# Side chains at the interface of a peptidase minibinder

The target was a C40 family peptidase from the Burkholderia cepacia complex.

Target sequence: MDEQIGDESSLSSESNTPIAVESTLERLRSEALRLIGVHYRYGGTTPQTGFDCSGLVLYVLHHTTTLYVGRTAASMATEGRRVQRAELRVGDLVFFNTRGKVYSHVGIYLGGGQFIHSPSAGGRVRVEDLDDAYWHARYSGARRLIL

Starting binder: QESYRGRSPAEIIRAILGGRTPEERAAIAWSAIDDVDDEALASLYETLADALDMGLTPEQLRETERNQLDQLRERNASADDLDALREFFRAALQ

Modelled complex:
């Protein structure tokens, strides 16, 4: 009954089209890569102050999408839908258990088995491989935000 | 079991260095994190635990050290606190 209204409203919006989604994900990837080398800062959310892990994610999403997510990796792990490792695409959030706590670290998947993050150890935003032994052992799952 | 409540950053960092292996040092760091109320200091000890396990290059260790020293200075850390942090990274670089 209420659901029979649907098709006209979906046709009027390009923000949900496969082409619009792909364009947004390309901008998201480009913005994330631009931030390589920005230093780590506890509580940081801007390139000028530096980033913590979730601060990088917040900044990238704020500048490339209209999405809002929580401030912490743990909060972000409850957003969107769960994604299997084999289904990962650019823009998916990838989570790790780095401190004996599930979802204690977050990065952004870039495709090709790579993710970008702001880790405190190492000091700067960088790209790493999900198959690297350290990150592989700590992988806790992934989330796809609904654009 | 040791309690780390009320201890200075210098005392905690040196306790971490008292571990015989990287695994023991990381375990001490994680135990200290549970006892520390200051989230920025807890984040420092988490960073030290991660640095012991992550296989960082010497360049990455020096960058980590610089970042953490800067953040401790911003918090008016004592000279002894800064010295203990330098001791940690000196050991990690050997």
């Amino acid at each position: 009954m209420d659901e029979q209204i649907g098709d006209e409203s979906s046709l009027s919006s390009e923000s949900n089209t496969p082409i619009a989604v792909e364009s947004t994900l390309e901008r998201l990837r480009s913005e994330a890569l631009r931030l390589i080398g920005v230093h780590y800062r506890y509580g940081g959310t801007t390139p000028q102050t530096g980033f913590d892990c979730s601060g990088l994610v917040l900044y990238v999403l704020h500048h490339t999408t209209t999405l809002y997510v929580g401030r912490t990796a743990a909060s972000m792990a409850t957003e969107g839908r769960r994604v299997q490792r084999a289904e990962l695409r650019v823009g998916d959030l990838v989570f790790f258990n780095t401190r004996g706590k599930v979802y204690s670290h977050v990065g952004i998947y870039l495709g090709g088995g790579q993710f970008i993050h702001s880790p405190s150890a190492g000091g700067r935003v960088r790209v790493e491989d999900l198959d690297d032994a350290y990150w592989h052992a700590r992988y806790s799952g992934a989330r796809r935000l609904i654009l | 079991q040791e309690s780390y409540r009320g201890r200075s950053p210098a005392e905690i960092i040196r306790a971490i260095l008292g571990g015989r292996t990287p695994e023991e040092r990381a375990a001490i760091a994680w135990s200290a994190i549970d006892d520390v109320d200051d989230e920025a200091l807890a984040s420092l000890y988490e960073t030290l635990a991660d640095a012991l396990d992550m296989g960082l290059t010497p360049e990455q260790l020096r960058e980590t050290e610089r970042n953490q020293l800067d953040q401790l200075r911003e918090r008016n850390a004592s000279a002894d606190d800064l010295d203990a942090l330098r001791e940690f990274f000196r050991a990690a670089l050997q």

All structures and binding outcomes here were predicted by computation, and none was measured.

## Helix 3 and the loop after it

The first mutant put leucine in place of the binder's Ala40, in helix 3, and phenylalanine in place of its loop residue Met54. As a result, predicted affinity decreased. Leucine lay against the target's Tyr42, as alanine had. Methionine had touched the target's Ala121, Tyr134 and Trp135, whereas phenylalanine reached only Tyr134. That loss was a plausible cause, though the paired swaps could not be judged separately.

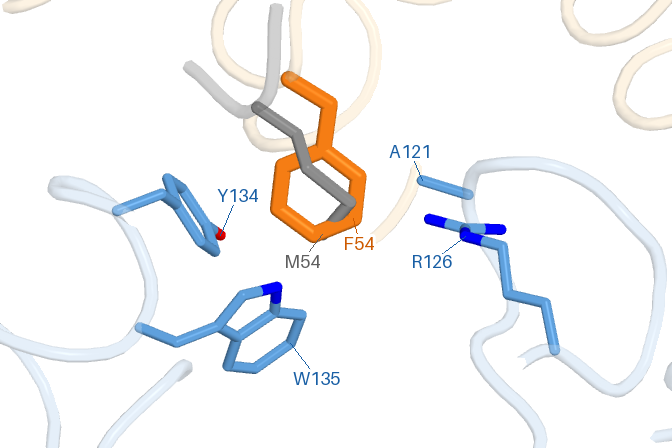
Phenylalanine in place of Met54 near the target's Ala121, Tyr134 and Trp135, with the old side chain gray, the new one orange and target residues blue. The close-ups each come from a single predicted structure, whose polar contacts are dashed; only those that persist from model to model count as bonds in the text.

With aspartate in place of Ser43 in helix 3, the binder was predicted to outbind the starting design. Serine had only rested against the target's Tyr42. Aspartate kept that contact, and also packed against and hydrogen-bonded to the target's Tyr40, probably helped by its carboxylate, a good acceptor. Elsewhere, the binder's Trp30 met the target's Gly100. This mutant became the running best.

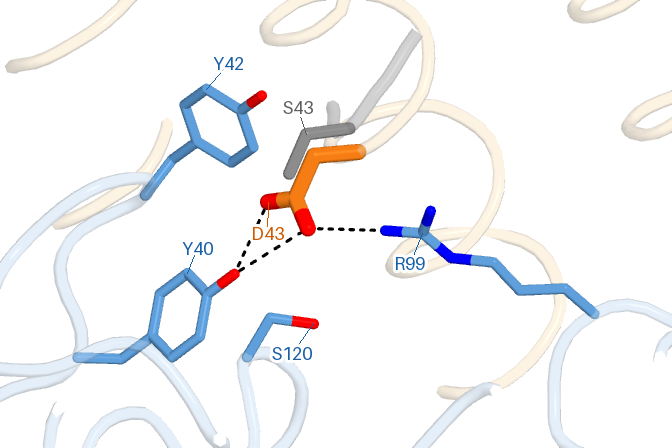
Aspartate in place of Ser43, with the target's Tyr40, Tyr42, Arg99 and Ser120.

Tyrosine in place of Glu39 in helix 3, together with leucine in place of Met54, gave far weaker predicted binding than the running best. No reliable bound arrangement emerged, so the new contacts were unknown. The binder had given up both a glutamate hydrogen-bonded to the target's Tyr42 and the methionine beside its Trp135, and either loss could have mattered.

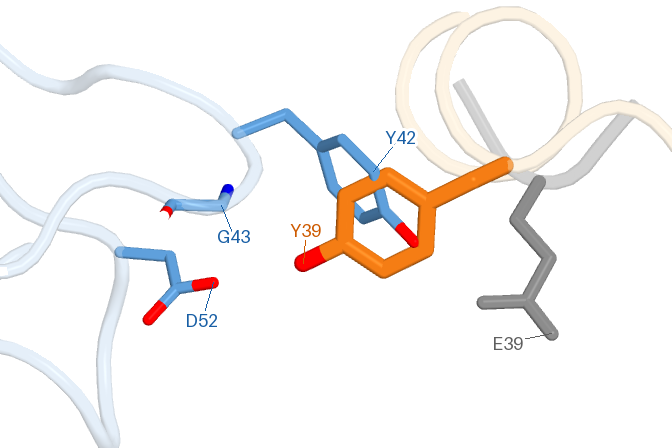
Tyrosine in place of Glu39, laid onto the earlier design's pose, with the target's Tyr42, Gly43 and Asp52.

## Facing the target's Arg124 and Tyr134

As a result of aspartate in place of Glu63 in helix 4, predicted affinity increased, and the swap was carried forward. Both acids packed against the target's Arg124 and formed a salt bridge with it. Elsewhere, the binder's Asn67 gained contact with the target's His39, while its Trp30 lost contact with the target's Lys101. A shorter side chain may have had less freedom to lose on binding, but the contacts offered no clear explanation.

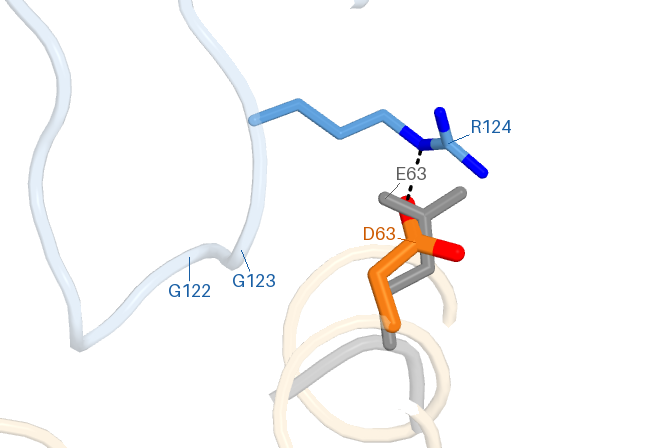
Aspartate in place of Glu63, with the target's Gly122, Gly123 and Arg124.

With phenylalanine in place of Met54, now as a lone swap, the binder was expected to underperform the running best. Again the ring touched the target's Tyr134 but missed Ala121 and Trp135. Flexible methionine could apparently follow a surface that the rigid ring could not, and phenylalanine offered nothing in exchange.

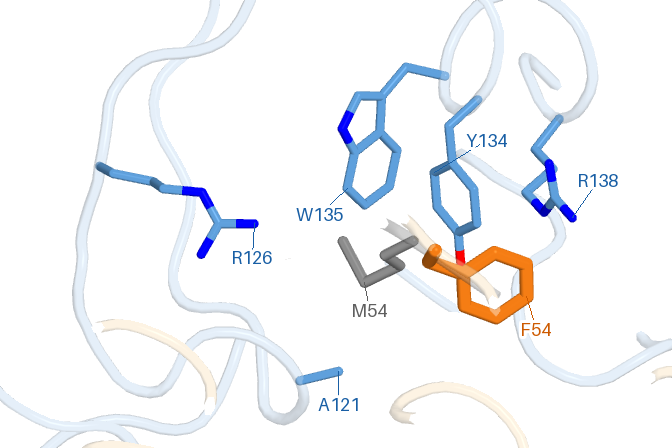
Phenylalanine in place of Met54, with the target's Ala121, Arg126, Tyr134, Trp135 and Arg138.

## Around the target's Arg99 and Tyr42

Arginine in place of Trp30 in helix 2, plus glutamine in place of Glu46 in helix 3, bound more strongly than the running best in the prediction. Tryptophan had lain against the target's Arg99, while arginine sat near the target's Arg138, a seemingly unfavorable pairing of like charges. Glutamine kept glutamate's packing on Arg99 but traded the salt bridge for a hydrogen bond to the backbone of the target's Thr98. Neither swap could be credited alone, and both were kept. In this new running best, the binder's Asp43 formed a salt bridge with Arg99.

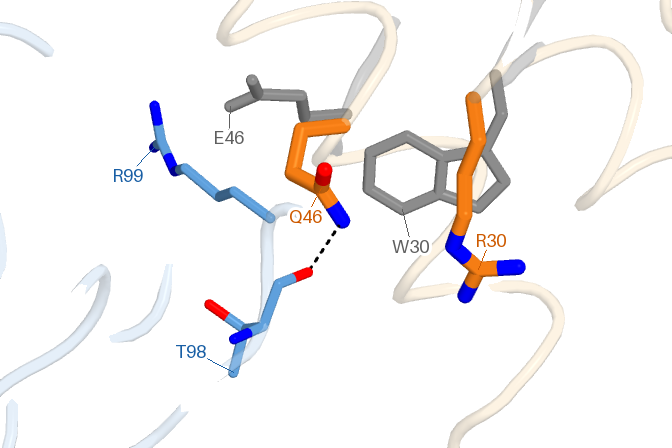
Glutamine in place of Glu46 and arginine in place of Trp30, with the target's Thr98 and Arg99.

As a result of restoring serine in place of the binder's Asp43, computed affinity decreased. Serine still touched the target's Tyr42, but lost the hydrogen bond and packing with Tyr40 and the salt bridge with Arg99. A small, neutral hydroxyl apparently could not do the carboxylate's work.

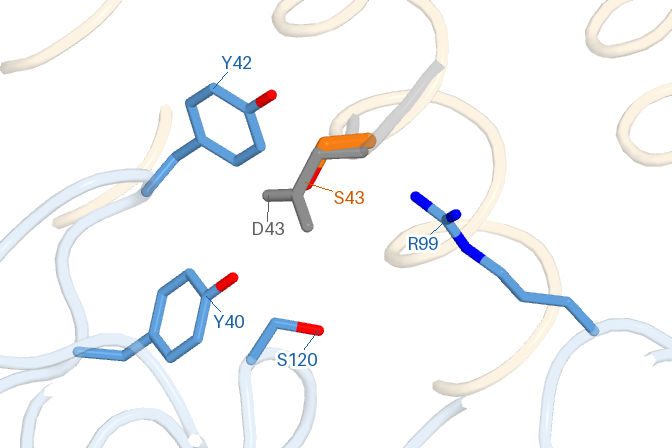
Serine in place of Asp43, with the target's Tyr40, Tyr42, Arg99 and Ser120.

With glutamate in place of Asp43, the binder was predicted to fall short of the running best. Glutamate preserved the hydrogen bond to the target's Tyr40 and the packing on both tyrosines, yet made no salt bridge with Arg99. Charge alone was therefore insufficient: the extra methylene probably put the carboxylate where it could not serve both partners.

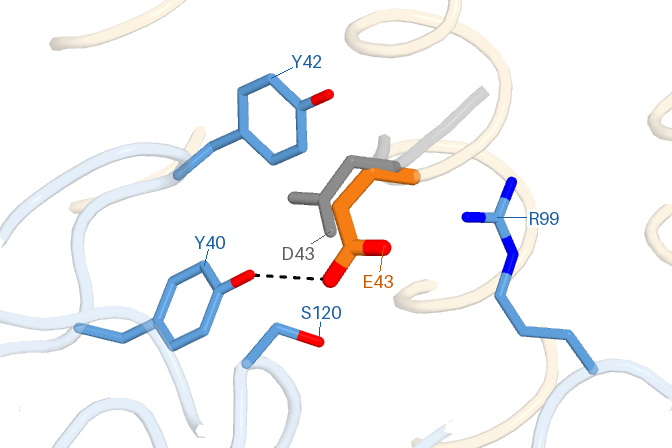
Glutamate in place of Asp43, with the target's Tyr40, Tyr42, Arg99 and Ser120.

Aspartate in place of Glu39, combined with leucine in place of Asp43, was far weaker than the running best in predicted binding. The binder could not be placed with confidence. Shortening its residue 39 may have broken the hydrogen bond to the target's Tyr42, and leucine had no polar group for the target's Tyr40 or Arg99. The share of each swap remained unknown.

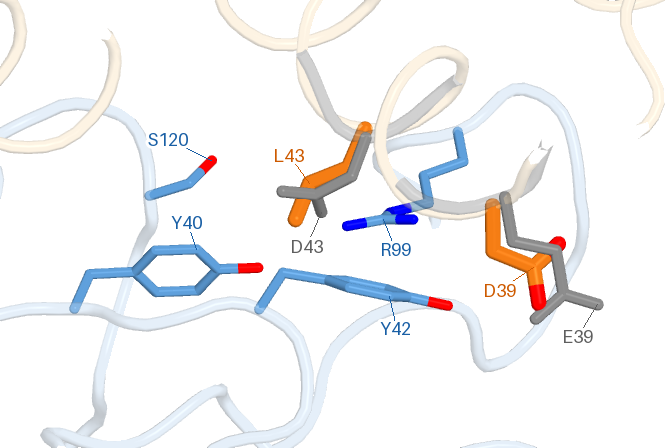
Leucine in place of Asp43 and aspartate in place of Glu39, laid onto the earlier design's pose, with the target's Tyr40, Tyr42, Arg99 and Ser120.

As a result of glycine in place of Asp43 and phenylalanine in place of Gln71 in helix 4, predicted affinity fell sharply. Again there was no trustworthy model of the complex. Glycine removed the carboxylate and may have loosened helix 3, while phenylalanine could not reproduce glutamine's hydrogen bond to the backbone of the target's Tyr42. Either swap could have contributed.

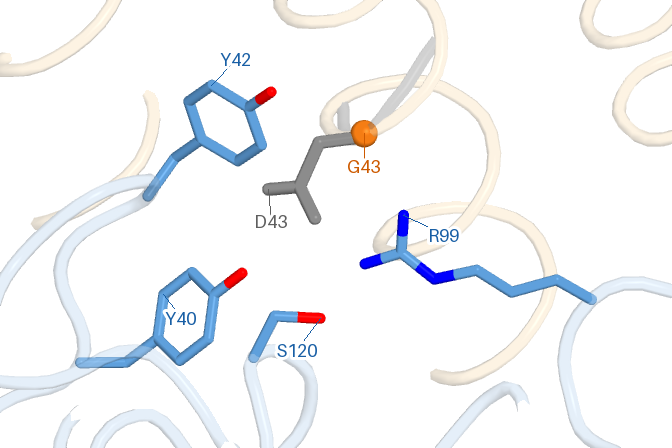
Glycine in place of Asp43, laid onto the earlier design's pose, with the target's Tyr40, Tyr42, Arg99 and Ser120.

With only glycine in place of Gln71, the binder was expected to track the running best closely. Glutamine had packed against the target's Arg41 besides bonding to the Tyr42 backbone, whereas glycine made no lasting contact. Those interactions thus seemed dispensable, although removing a side chain did not show whether a bulky ring would fit. Gln71 was retained.

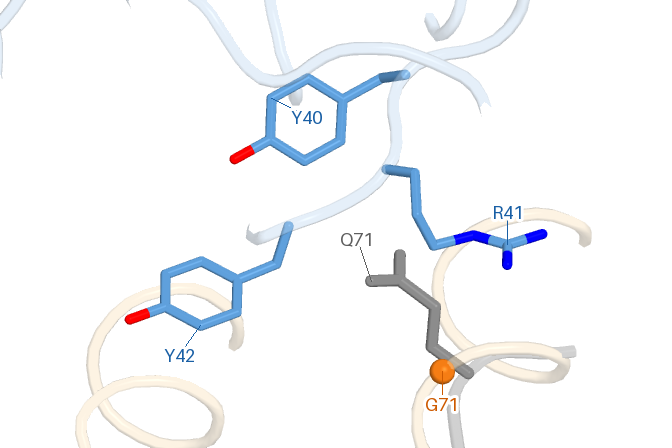
Glycine in place of Gln71, with the target's Tyr40, Arg41 and Tyr42.

## Along helix 3 and into helix 4

Serine in place of Asp50 in helix 3 gave much weaker predicted binding than the running best, and left the binder's placement uncertain. Aspartate had hydrogen-bonded to the target's Tyr134. Serine, shorter and uncharged, probably could not maintain that bond. Because this swap came alone, it marked position 50 as important despite its modest-looking contact.

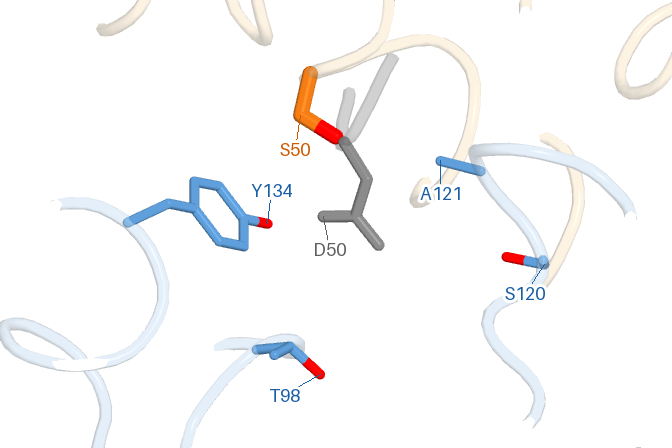
Serine in place of Asp50, laid onto the earlier design's pose, with the target's Thr98, Ser120, Ala121 and Tyr134.

As a result of isoleucine in place of Asp43, modelled affinity dropped steeply. The binder shifted, and isoleucine lay against the target's Arg138, without aspartate's contacts to Tyr40, Tyr42 and Arg99. The binder's Glu39 also lost its hydrogen bond to the target's Tyr42, and its Met54 left the target's Ala121. A branched hydrocarbon seemed ill suited to this polar site, with consequences across the interface.

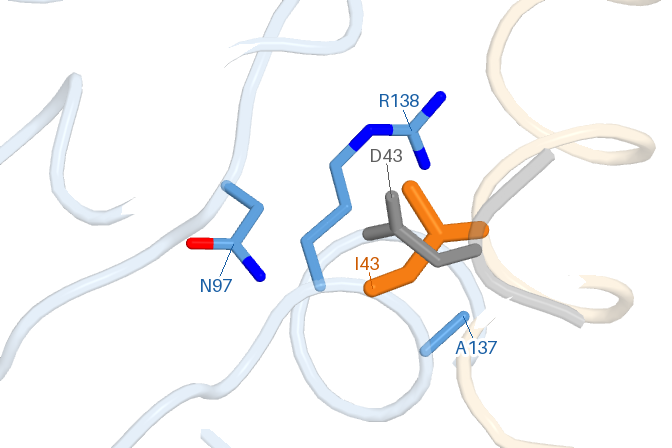
Isoleucine in place of Asp43, with the old binder laid onto the new pose and the target's Asn97, Ala137 and Arg138.

With glutamate in place of Asp53 in helix 3, the binder was predicted to keep pace with the running best. Both acids touched the target's Tyr134, and the longer one added a salt bridge to its Arg138. Water competes for charged groups, which may explain why the new pair brought no clear gain. Asp53 stayed.

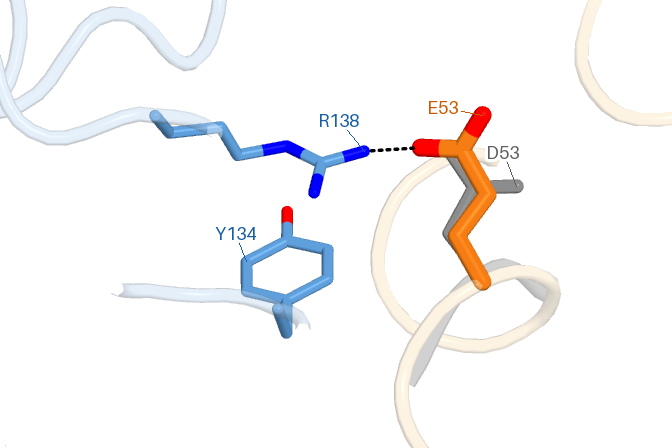
Glutamate in place of Asp53, with the target's Tyr134 and Arg138.

Tyrosine in place of Met54 was roughly equivalent to the running best in predicted binding. Like phenylalanine, it kept the target's Tyr134 and lost Ala121 and Trp135, but its hydroxyl added a hydrogen bond to the target's Glu128. That bond plausibly repaid the lost packing, which would explain why the two rings fared differently. Methionine was kept.

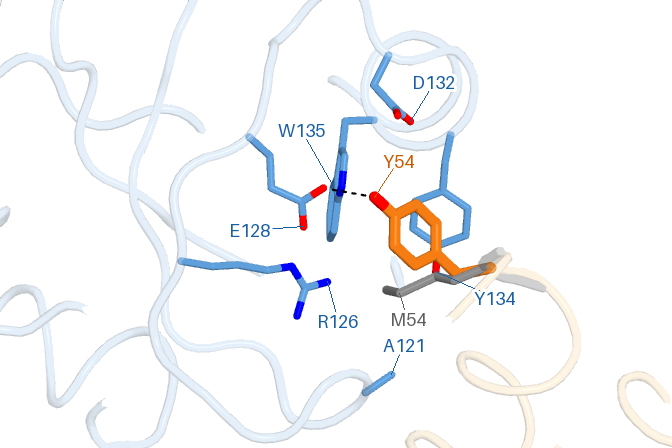
Tyrosine in place of Met54, with the target's Ala121, Arg126, Glu128, Asp132, Tyr134 and Trp135.

With glutamate in place of Gln60 in helix 4, computed affinity held about level. Both residues rested on the target's Gly122, and glutamate also formed a salt bridge with its Arg126. The cost of stripping water from the charges may have offset their attraction. The swap was not adopted.

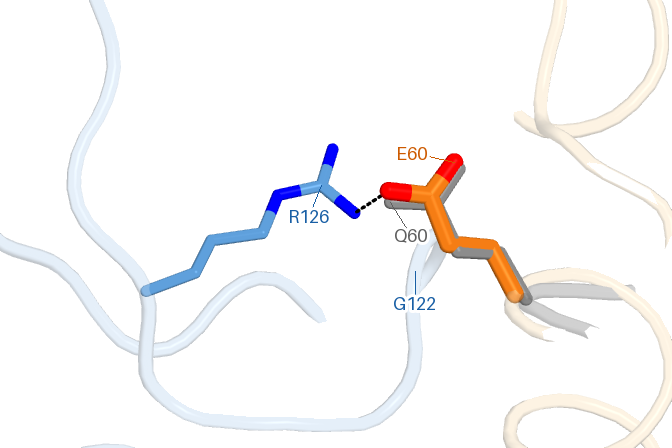
Glutamate in place of Gln60, with the target's Gly122 and Arg126.

## What the target wants from a binder

The best design overall carried Arg30, Asp43, Gln46 and Asp63. It was predicted to bind far better than the starting design, with a confidently modelled interface.

Final binder: QESYRGRSPAEIIRAILGGRTPEERAAIARSAIDDVDDEALADLYQTLADALDMGLTPEQLRDTERNQLDQLRERNASADDLDALREFFRAALQ

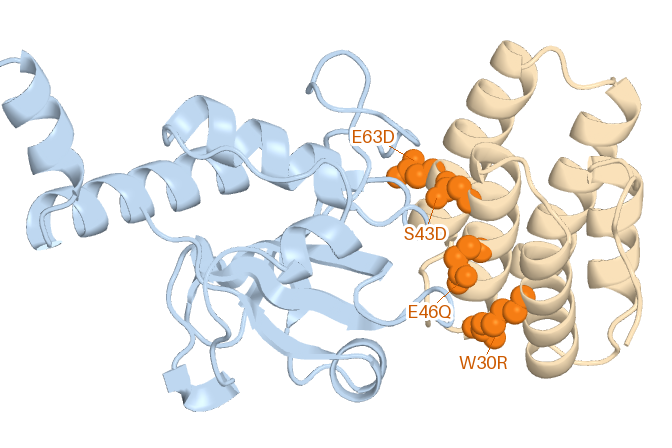
The final complex, with the target pale blue, the binder pale orange and side chains that differ from the start as orange spheres.

The predictions favored two short acids on the binder's helix 3: Asp43 for the target's Tyr40, Tyr42 and Arg99, and Asp50 for its Tyr134. They also preferred aspartate to glutamate at binder position 63, facing the target's Arg124. Position 54 suited methionine, packed against the target's Ala121, Tyr134 and Trp135, or equally tyrosine with its compensating hydrogen bond. The binder's Arg30 and Gln46 were supported only as a pair, and its Glu39 seemed worth keeping, though it was never changed alone.

The predictions argued against serine, glutamate and especially isoleucine at binder position 43, serine at 50 and phenylalanine at 54. Extra salt bridges from positions 53 and 60 earned no clear benefit, and the side chain at 71 could be removed with little effect.